# Editing a nanobody against ribosomal protein uL24

The target is large ribosomal subunit protein uL24 from Bacillota: MAVLHYKKGDEVVVLSGKDKGRHGKIQKVLPKDNAVVIEGINLAKKHAKPTKANPQGGVIDKSLPMDISKVMVICSGCNKPTRIRRDRAVDGALVRICRHCGRTLD

The starting nanobody, numbered sequentially along its chain, is: QVQLVESGGGLVQAGGSLRLSCAASGITVSKYWMAWYRQDPGKQRALVARITNSGSISYDDSVKGRFTISRDNAKNTVHLQMNSLKPEDTAVYYCNAVDLKSLASYWGQGTQVTVSS

The two are predicted to dock like this:
Amino acid sequence: MAVLHYKKGDEVVVLSGKDKGRHGKIQKVLPKDNAVVIEGINLAKKHAKPTKANPQGGVIDKSLPMDISKVMVICSGCNKPTRIRRDRAVDGALVRICRHCGRTLD
Amino acid sequence: QVQLVESGGGLVQAGGSLRLSCAASGITVSKYWMAWYRQDPGKQRALVARITNSGSISYDDSVKGRFTISRDNAKNTVHLQMNSLKPEDTAVYYCNAVDLKSLASYWGQGTQVTVSS
């Protein structure tokens, strides 16, 4: 599942739609929906229910889920959008590697 | 021939400000992903700020609120305004340009920033 290549905090660029060319950090990964939520991207107005932290509620901007086919990770080492190559480190942990420069994305 | 020439570095006291400039030739900065990187002694280059061809901007968390990347298309120049400088900001700062079509990548030779306490 390609969505499992993405993690909270990854910088991604939007490839299509109203936010094409914009970038931001992933706030949440939604494996069941094959989607991610990106800070400041795919905004919609939402009526927030009252909570202890915000007892009045109100109208807020909320970033909605976006299908992973519409995004690509940006490598911080080479500044390029990249597909992810996965490999196992010496200790068996799965690491993600930029296909352009070979720098780890973790 | 593509050239990126950084300027504006120097020695400054903590709390001070510097403005870095990256003058580009052989490319049009508005068509490229432009970035500032910095390299501490003994470490790999690290992203500081990026501005894409669409104008989208991102910053490393350690510089948010203190640094501002900007682009002057008329002068074909990218800037990094660095405020509230800390000794930890001491590094060589590099300008980077990436062409999204060809994935060609260009680097300047760097400018030293030294922040004394």

All structures and outcomes here are computed predictions, plausible but not verified by measurement.

## Mutant 1: W33Q

W33Q is predicted to weaken binding relative to the working design, meaning the best design so far and, for now, the starting nanobody. In CDR1, W33 rests against a nonpolar patch formed by the target's V13, I74 and P81. The mutant cannot be placed reliably, so its contacts are unknown, but polar glutamine is probably a poor cover for this patch.

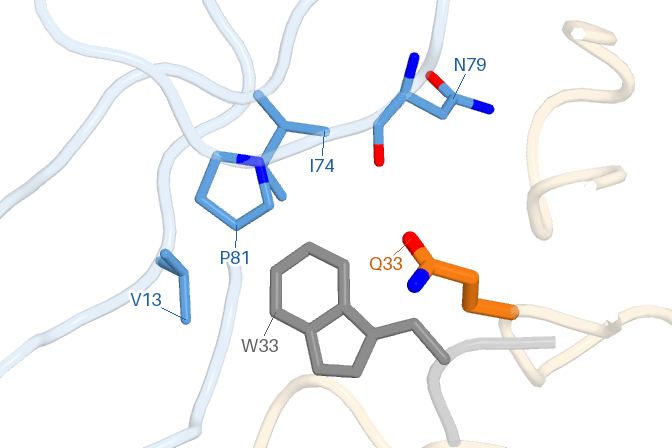
W33Q near target V13, I74, N79 and P81, with the old side chain gray, the new one orange and target residues blue. Dashes in these pictures mark polar contacts in a single prediction; some don't hold up in repeat predictions, and the text doesn't count them.

## Mutant 2: N96Y

Set against the working design, N96Y is predicted to be worse. N96, at the base of CDR3, hydrogen-bonds to N79 in a target loop. No dependable binding arrangement emerges with tyrosine, whose ring may be too large and whose hydroxyl may lie too far out to replace the short amide.

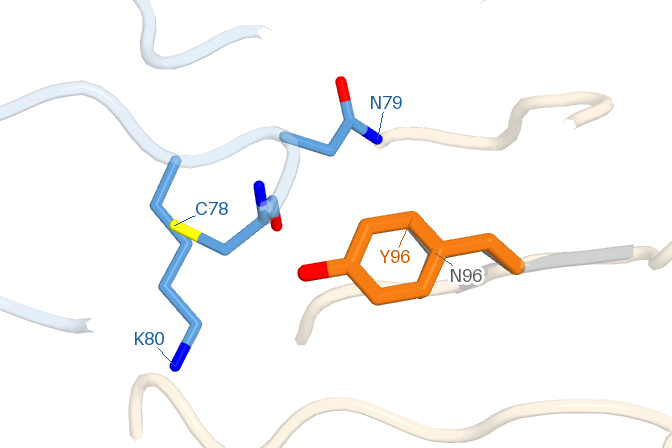
N96Y, laid onto the earlier design's pose, near target C78, N79 and K80.

## Mutant 3: S58Q

S58Q is predicted to reduce affinity compared with the working design. S58 in CDR2 sits against the target's H23, hydrogen-bonding to it through both backbone and side chain. The mutant's position is uncertain. Glutamine can also form hydrogen bonds, but its length may not suit such a close approach.

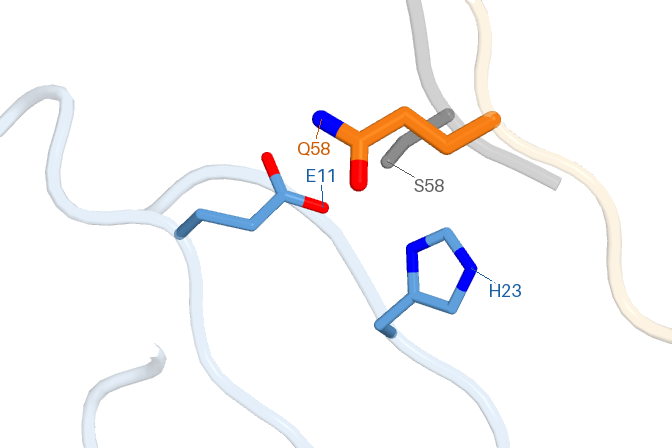
S58Q near target E11 and H23.

## Mutant 4: R50I/I57Y

The binder carrying R50I/I57Y underperforms the working design in predicted binding. In CDR2, R50 lies against the target's I74 and N79 and hydrogen-bonds to N79, while I57 only grazes target H23. Isoleucine cannot supply that bond, making it the likelier culprit, but the edits are not separated and the modelled complex is unreliable.

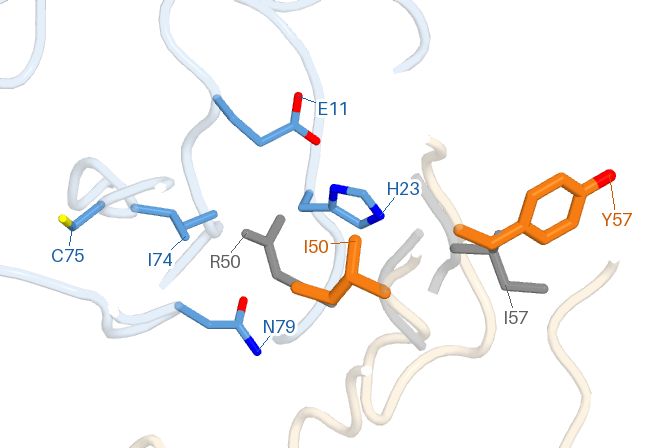
R50I/I57Y near target E11, H23, I74, C75 and N79.

## Mutant 5: W33S/S58K

With W33S/S58K in place, the binder is expected to bind less well than the working design. Serine offers little to cover the target's V13, I74 and P81, and lysine puts a long, charged chain where a small residue meets target H23. Either could hurt, and there is no trustworthy structure to tell them apart.

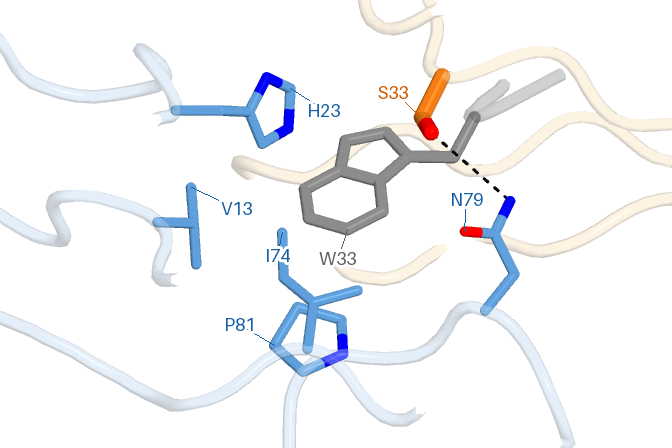
W33S near target V13, H23, I74, N79 and P81.

## Mutant 6: L100T/L103G

When L100T/L103G is applied, predicted binding weakens. Both leucines belong to CDR3: L100 touches the target's P81, and L103 lies along target K80 and hydrogen-bonds to it through its backbone. The mutant's placement is unresolved. Both edits remove nonpolar surface, and glycine may also loosen the loop.

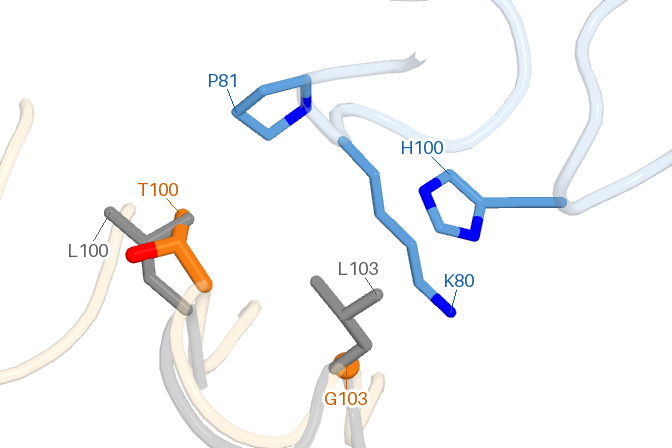
L100T/L103G near target K80, P81 and H100.

## Mutant 7: W33L/T52S

For W33L/T52S, the prediction is a large improvement over the working design. Where tryptophan met the target's V13, I74 and P81, L33 meets I74 and N79. In CDR2, T52 leaned on target H23, while S52 only brushes G21 and H23. Binder R50 gains contact with H23 and a hydrogen bond to the target's C75 backbone, although binder S56, S58 and L103 each give up some contact.

Smaller side chains may let R50 settle more closely, but neither edit can be credited alone. Both are carried into the working design.

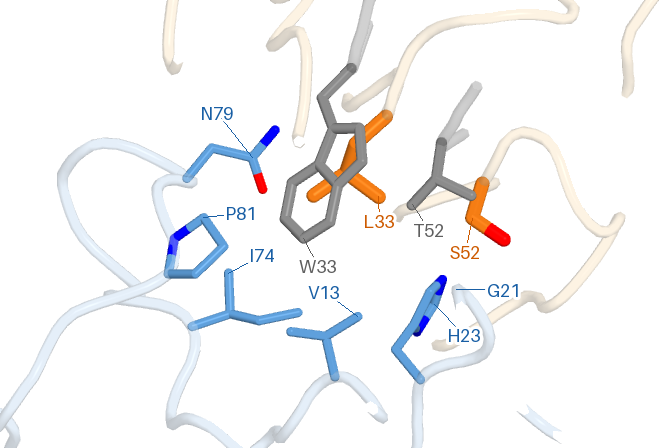
W33L/T52S near target V13, G21, H23, I74, N79 and P81.

## Mutant 8: R50M/N96T

R50M/N96T comes out far worse than the working design in predicted binding. Binder R50 now hydrogen-bonds to the target's C75 backbone and N79, and binder N96 also bonds to N79. Methionine keeps a long chain but lacks arginine's donors, and threonine has less reach than asparagine. The pair plausibly undoes the hold on this target loop, though no reliable structure shows it.

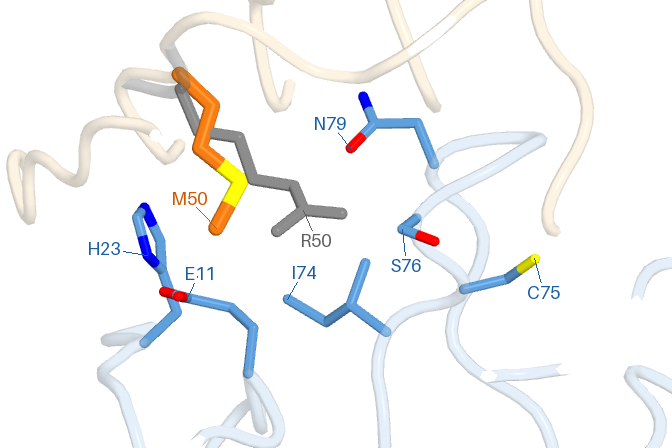
R50M, laid onto the earlier design's pose, near target E11, H23, I74, C75, S76 and N79.

## Mutant 9: S54A

S54A is predicted to enhance affinity over the working design. S54 in CDR2 hydrogen-bonds to the target's G21 backbone and touches R22. Alanine gives up the bond and nestles against both residues. A hydroxyl must shed water to bind, so this bond may have been worth less than a snug methyl group. S54A joins the working design.

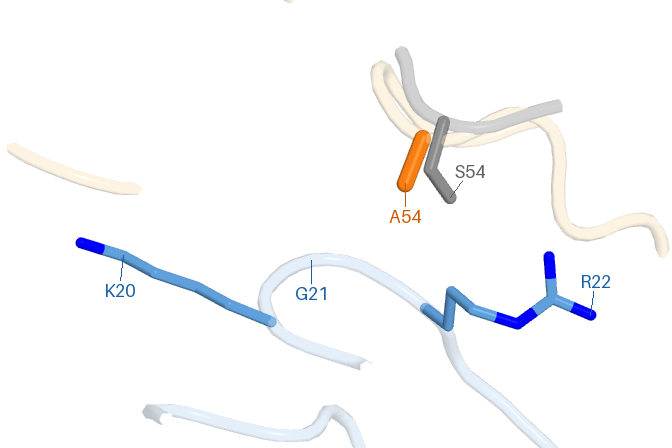
S54A near target K20, G21 and R22.

## Mutant 10: R50E/S105H

The binder carrying R50E/S105H falls far below the working design in predicted binding. S105 in CDR3 has only marginal contact with the target's C78 and K80. Glutamate at 50 cannot donate arginine's hydrogen bonds to target C75 and N79, and it brings negative charge near target E11. That is a likely cause, but the mutant's placement is uncertain and histidine may contribute.

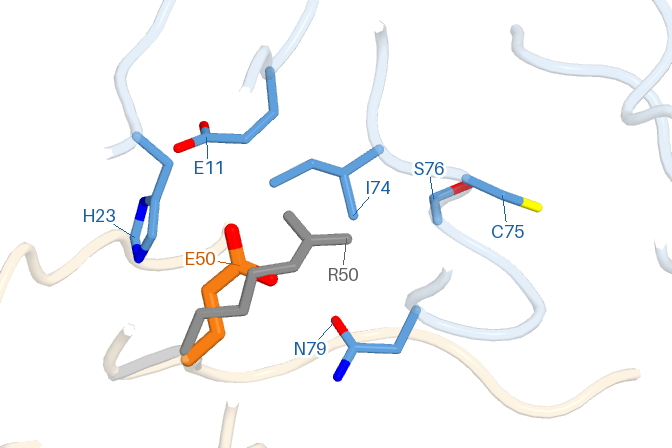
R50E, laid onto the earlier design's pose, near target E11, H23, I74, C75, S76 and N79.

## Mutant 11: R50S/V98I

With R50S/V98I, the binder is expected to underperform the working design by a wide margin. Serine is probably too short to span the target's H23, I74, C75 and N79 as arginine does. In CDR3, isoleucine adds bulk where V98 already fits against target N79 and K80. Again no convincing complex emerges. Every replacement of R50 has fared badly, though always alongside another edit.

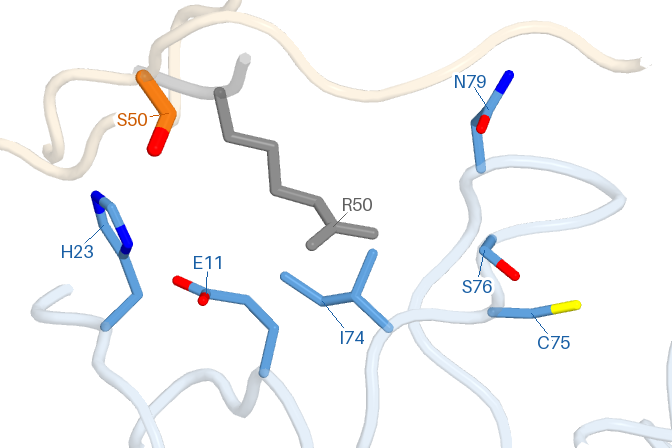
R50S near target E11, H23, I74, C75, S76 and N79.

## Mutant 12: M34T

When M34T is applied, predicted binding stays about the same. Methionine and threonine at this CDR1 position both make only glancing contact with the target's N79. The side chain probably faces the nanobody's core, as is usual here. The working design keeps M34.

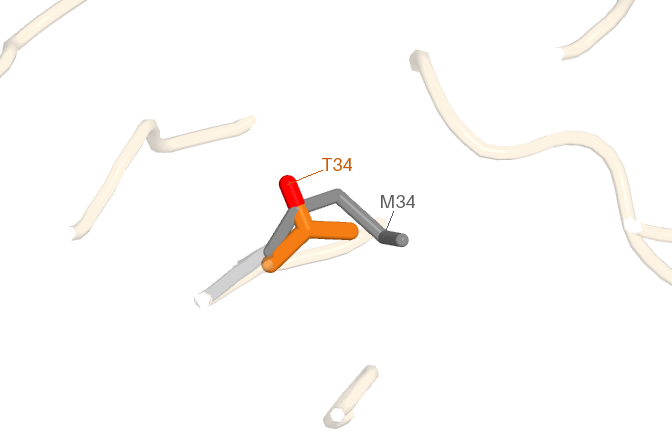
M34T, with no target residue close enough to be drawn.

## Mutant 13: I51T/V98A

The prediction for I51T/V98A is weaker binding than the working design. Position 51 in CDR2 only skims target H23 with either residue. A98 still touches the target's N79 but no longer reaches K80. Binder S58, N96 and L100 gain contacts, but R50 loses its bond to the target's C75 backbone, D61 its salt bridge to K25, and L103 its contact with P81. Trimming valine may shift the interface, although I51T could also be responsible.

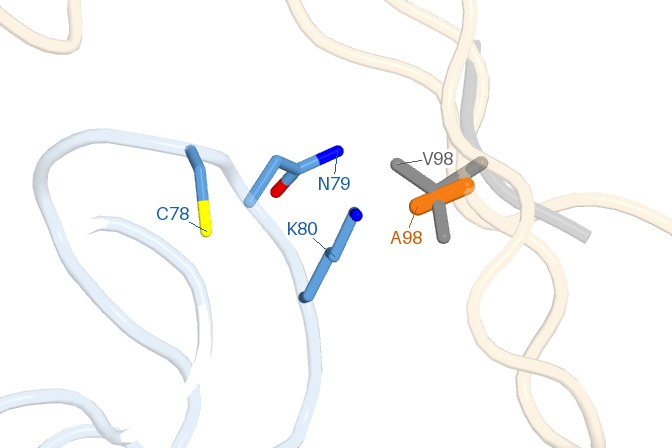
V98A near target C78, N79 and K80.

## Mutant 14: S56D/L100M

Measured against the working design in the model, S56D/L100M is predicted to bind better. In CDR2, D56 keeps serine's contact with target R22 and H23 and its bond to the H23 backbone. It drops the bond from its own backbone and adds a salt bridge to R22. M100 extends leucine's contact with target P81 to V13 as well.

Binder R50 gains a salt bridge to target E11, and L33 and S52 take over its contact with H23, while losing hydrogen bonds to target N79 and G21, respectively. Charge pairing and wider nonpolar coverage may both help. The working design adopts both edits.

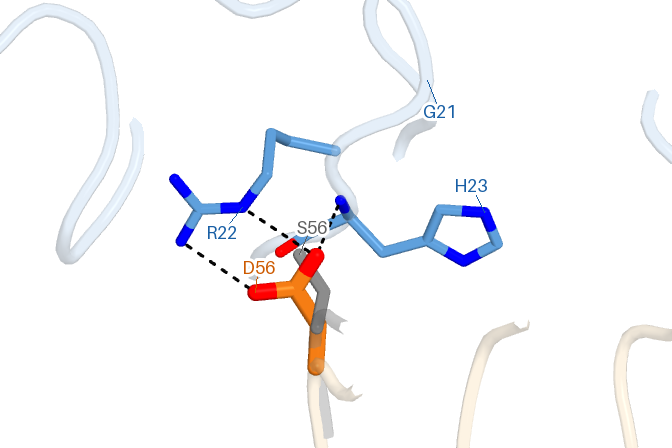
S56D near target G21, R22 and H23.

## Mutant 15: L33Y/L103V

L33Y/L103V is predicted to reduce affinity sharply compared with the working design. Y33 still touches the target's H23 and I74, and adds hydrogen bonds to the G21 backbone and, through its own backbone, to N79. V103 touches target K80 instead of P81 and loses the backbone bond to K80. Amid other shifts, binder R50 loses its bond to target C75, and binder Y59 its bond to K25.

That C75 bond appeared when tryptophan gave way to leucine, so a ring at 33 may crowd R50. Other edits accompany both changes, which keeps this tentative.

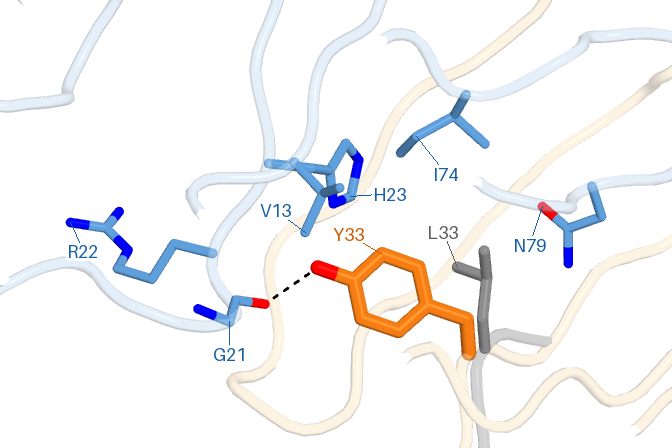
L33Y near target V13, G21, R22, H23, I74 and N79.

## Mutant 16: D56N

The binder carrying D56N greatly underperforms the working design in predicted binding. Asparagine keeps the contact with target R22 and H23 and the bond to the H23 backbone, but cannot form the salt bridge to R22. Binder R50 also loses its salt bridge to target E11, and L33 its contact with H23. Because the two side chains are nearly the same shape, this single edit points to the value of the negative charge.

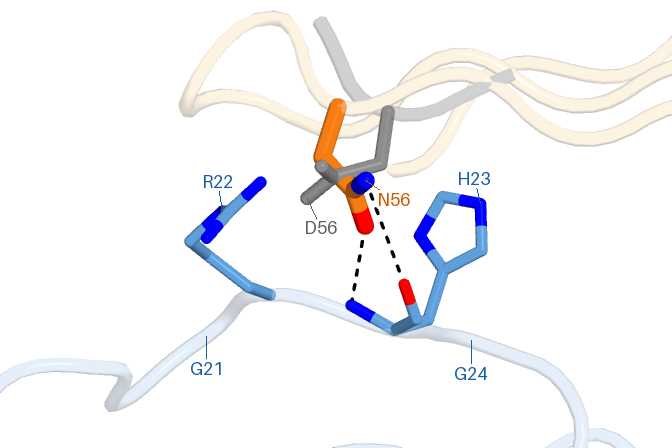
D56N near target G21, R22, H23 and G24.

## The resulting design

The best design overall is mutant 14, which carries W33L/T52S/S54A/S56D/L100M. It has a confidently modelled interface and is predicted to bind far better than the start.

Its sequence is: QVQLVESGGGLVQAGGSLRLSCAASGITVSKYLMAWYRQDPGKQRALVARISNAGDISYDDSVKGRFTISRDNAKNTVHLQMNSLKPEDTAVYYCNAVDMKSLASYWGQGTQVTVSS

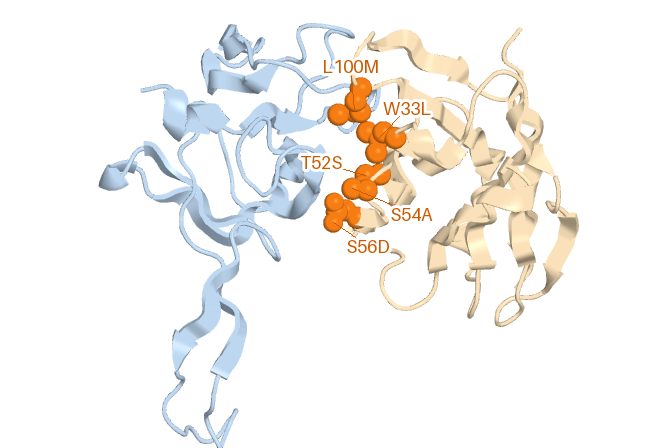
The final complex, with the target pale blue, the binder pale orange and side chains that differ from the start as orange spheres.

## What this target wants from a binder

Along the target's G21–H23 strand, the predictions favor compact CDR2 residues: serine at 52 and 58, alanine at 54, and aspartate at 56 to pair with target R22. Single edits support the last two choices.

At the center, they favor arginine at 50, which reaches the target's E11, I74, C75 and N79, with leucine at 33 beside it. The target's N79–P81 stretch suits asparagine at 96 for hydrogen bonding, and valine at 98, methionine at 100 and leucine at 103 for nonpolar contact. Much of this evidence comes from paired edits. Framework Y37 and R45 hydrogen-bond to the target's S76/N79 and R103, respectively, but were never varied.

The predictions argue against replacing R50, neutralizing D56, lengthening S58, placing a large ring at 96, putting polar residues or returning to an aromatic ring at 33, and shrinking the nonpolar side chains of CDR3.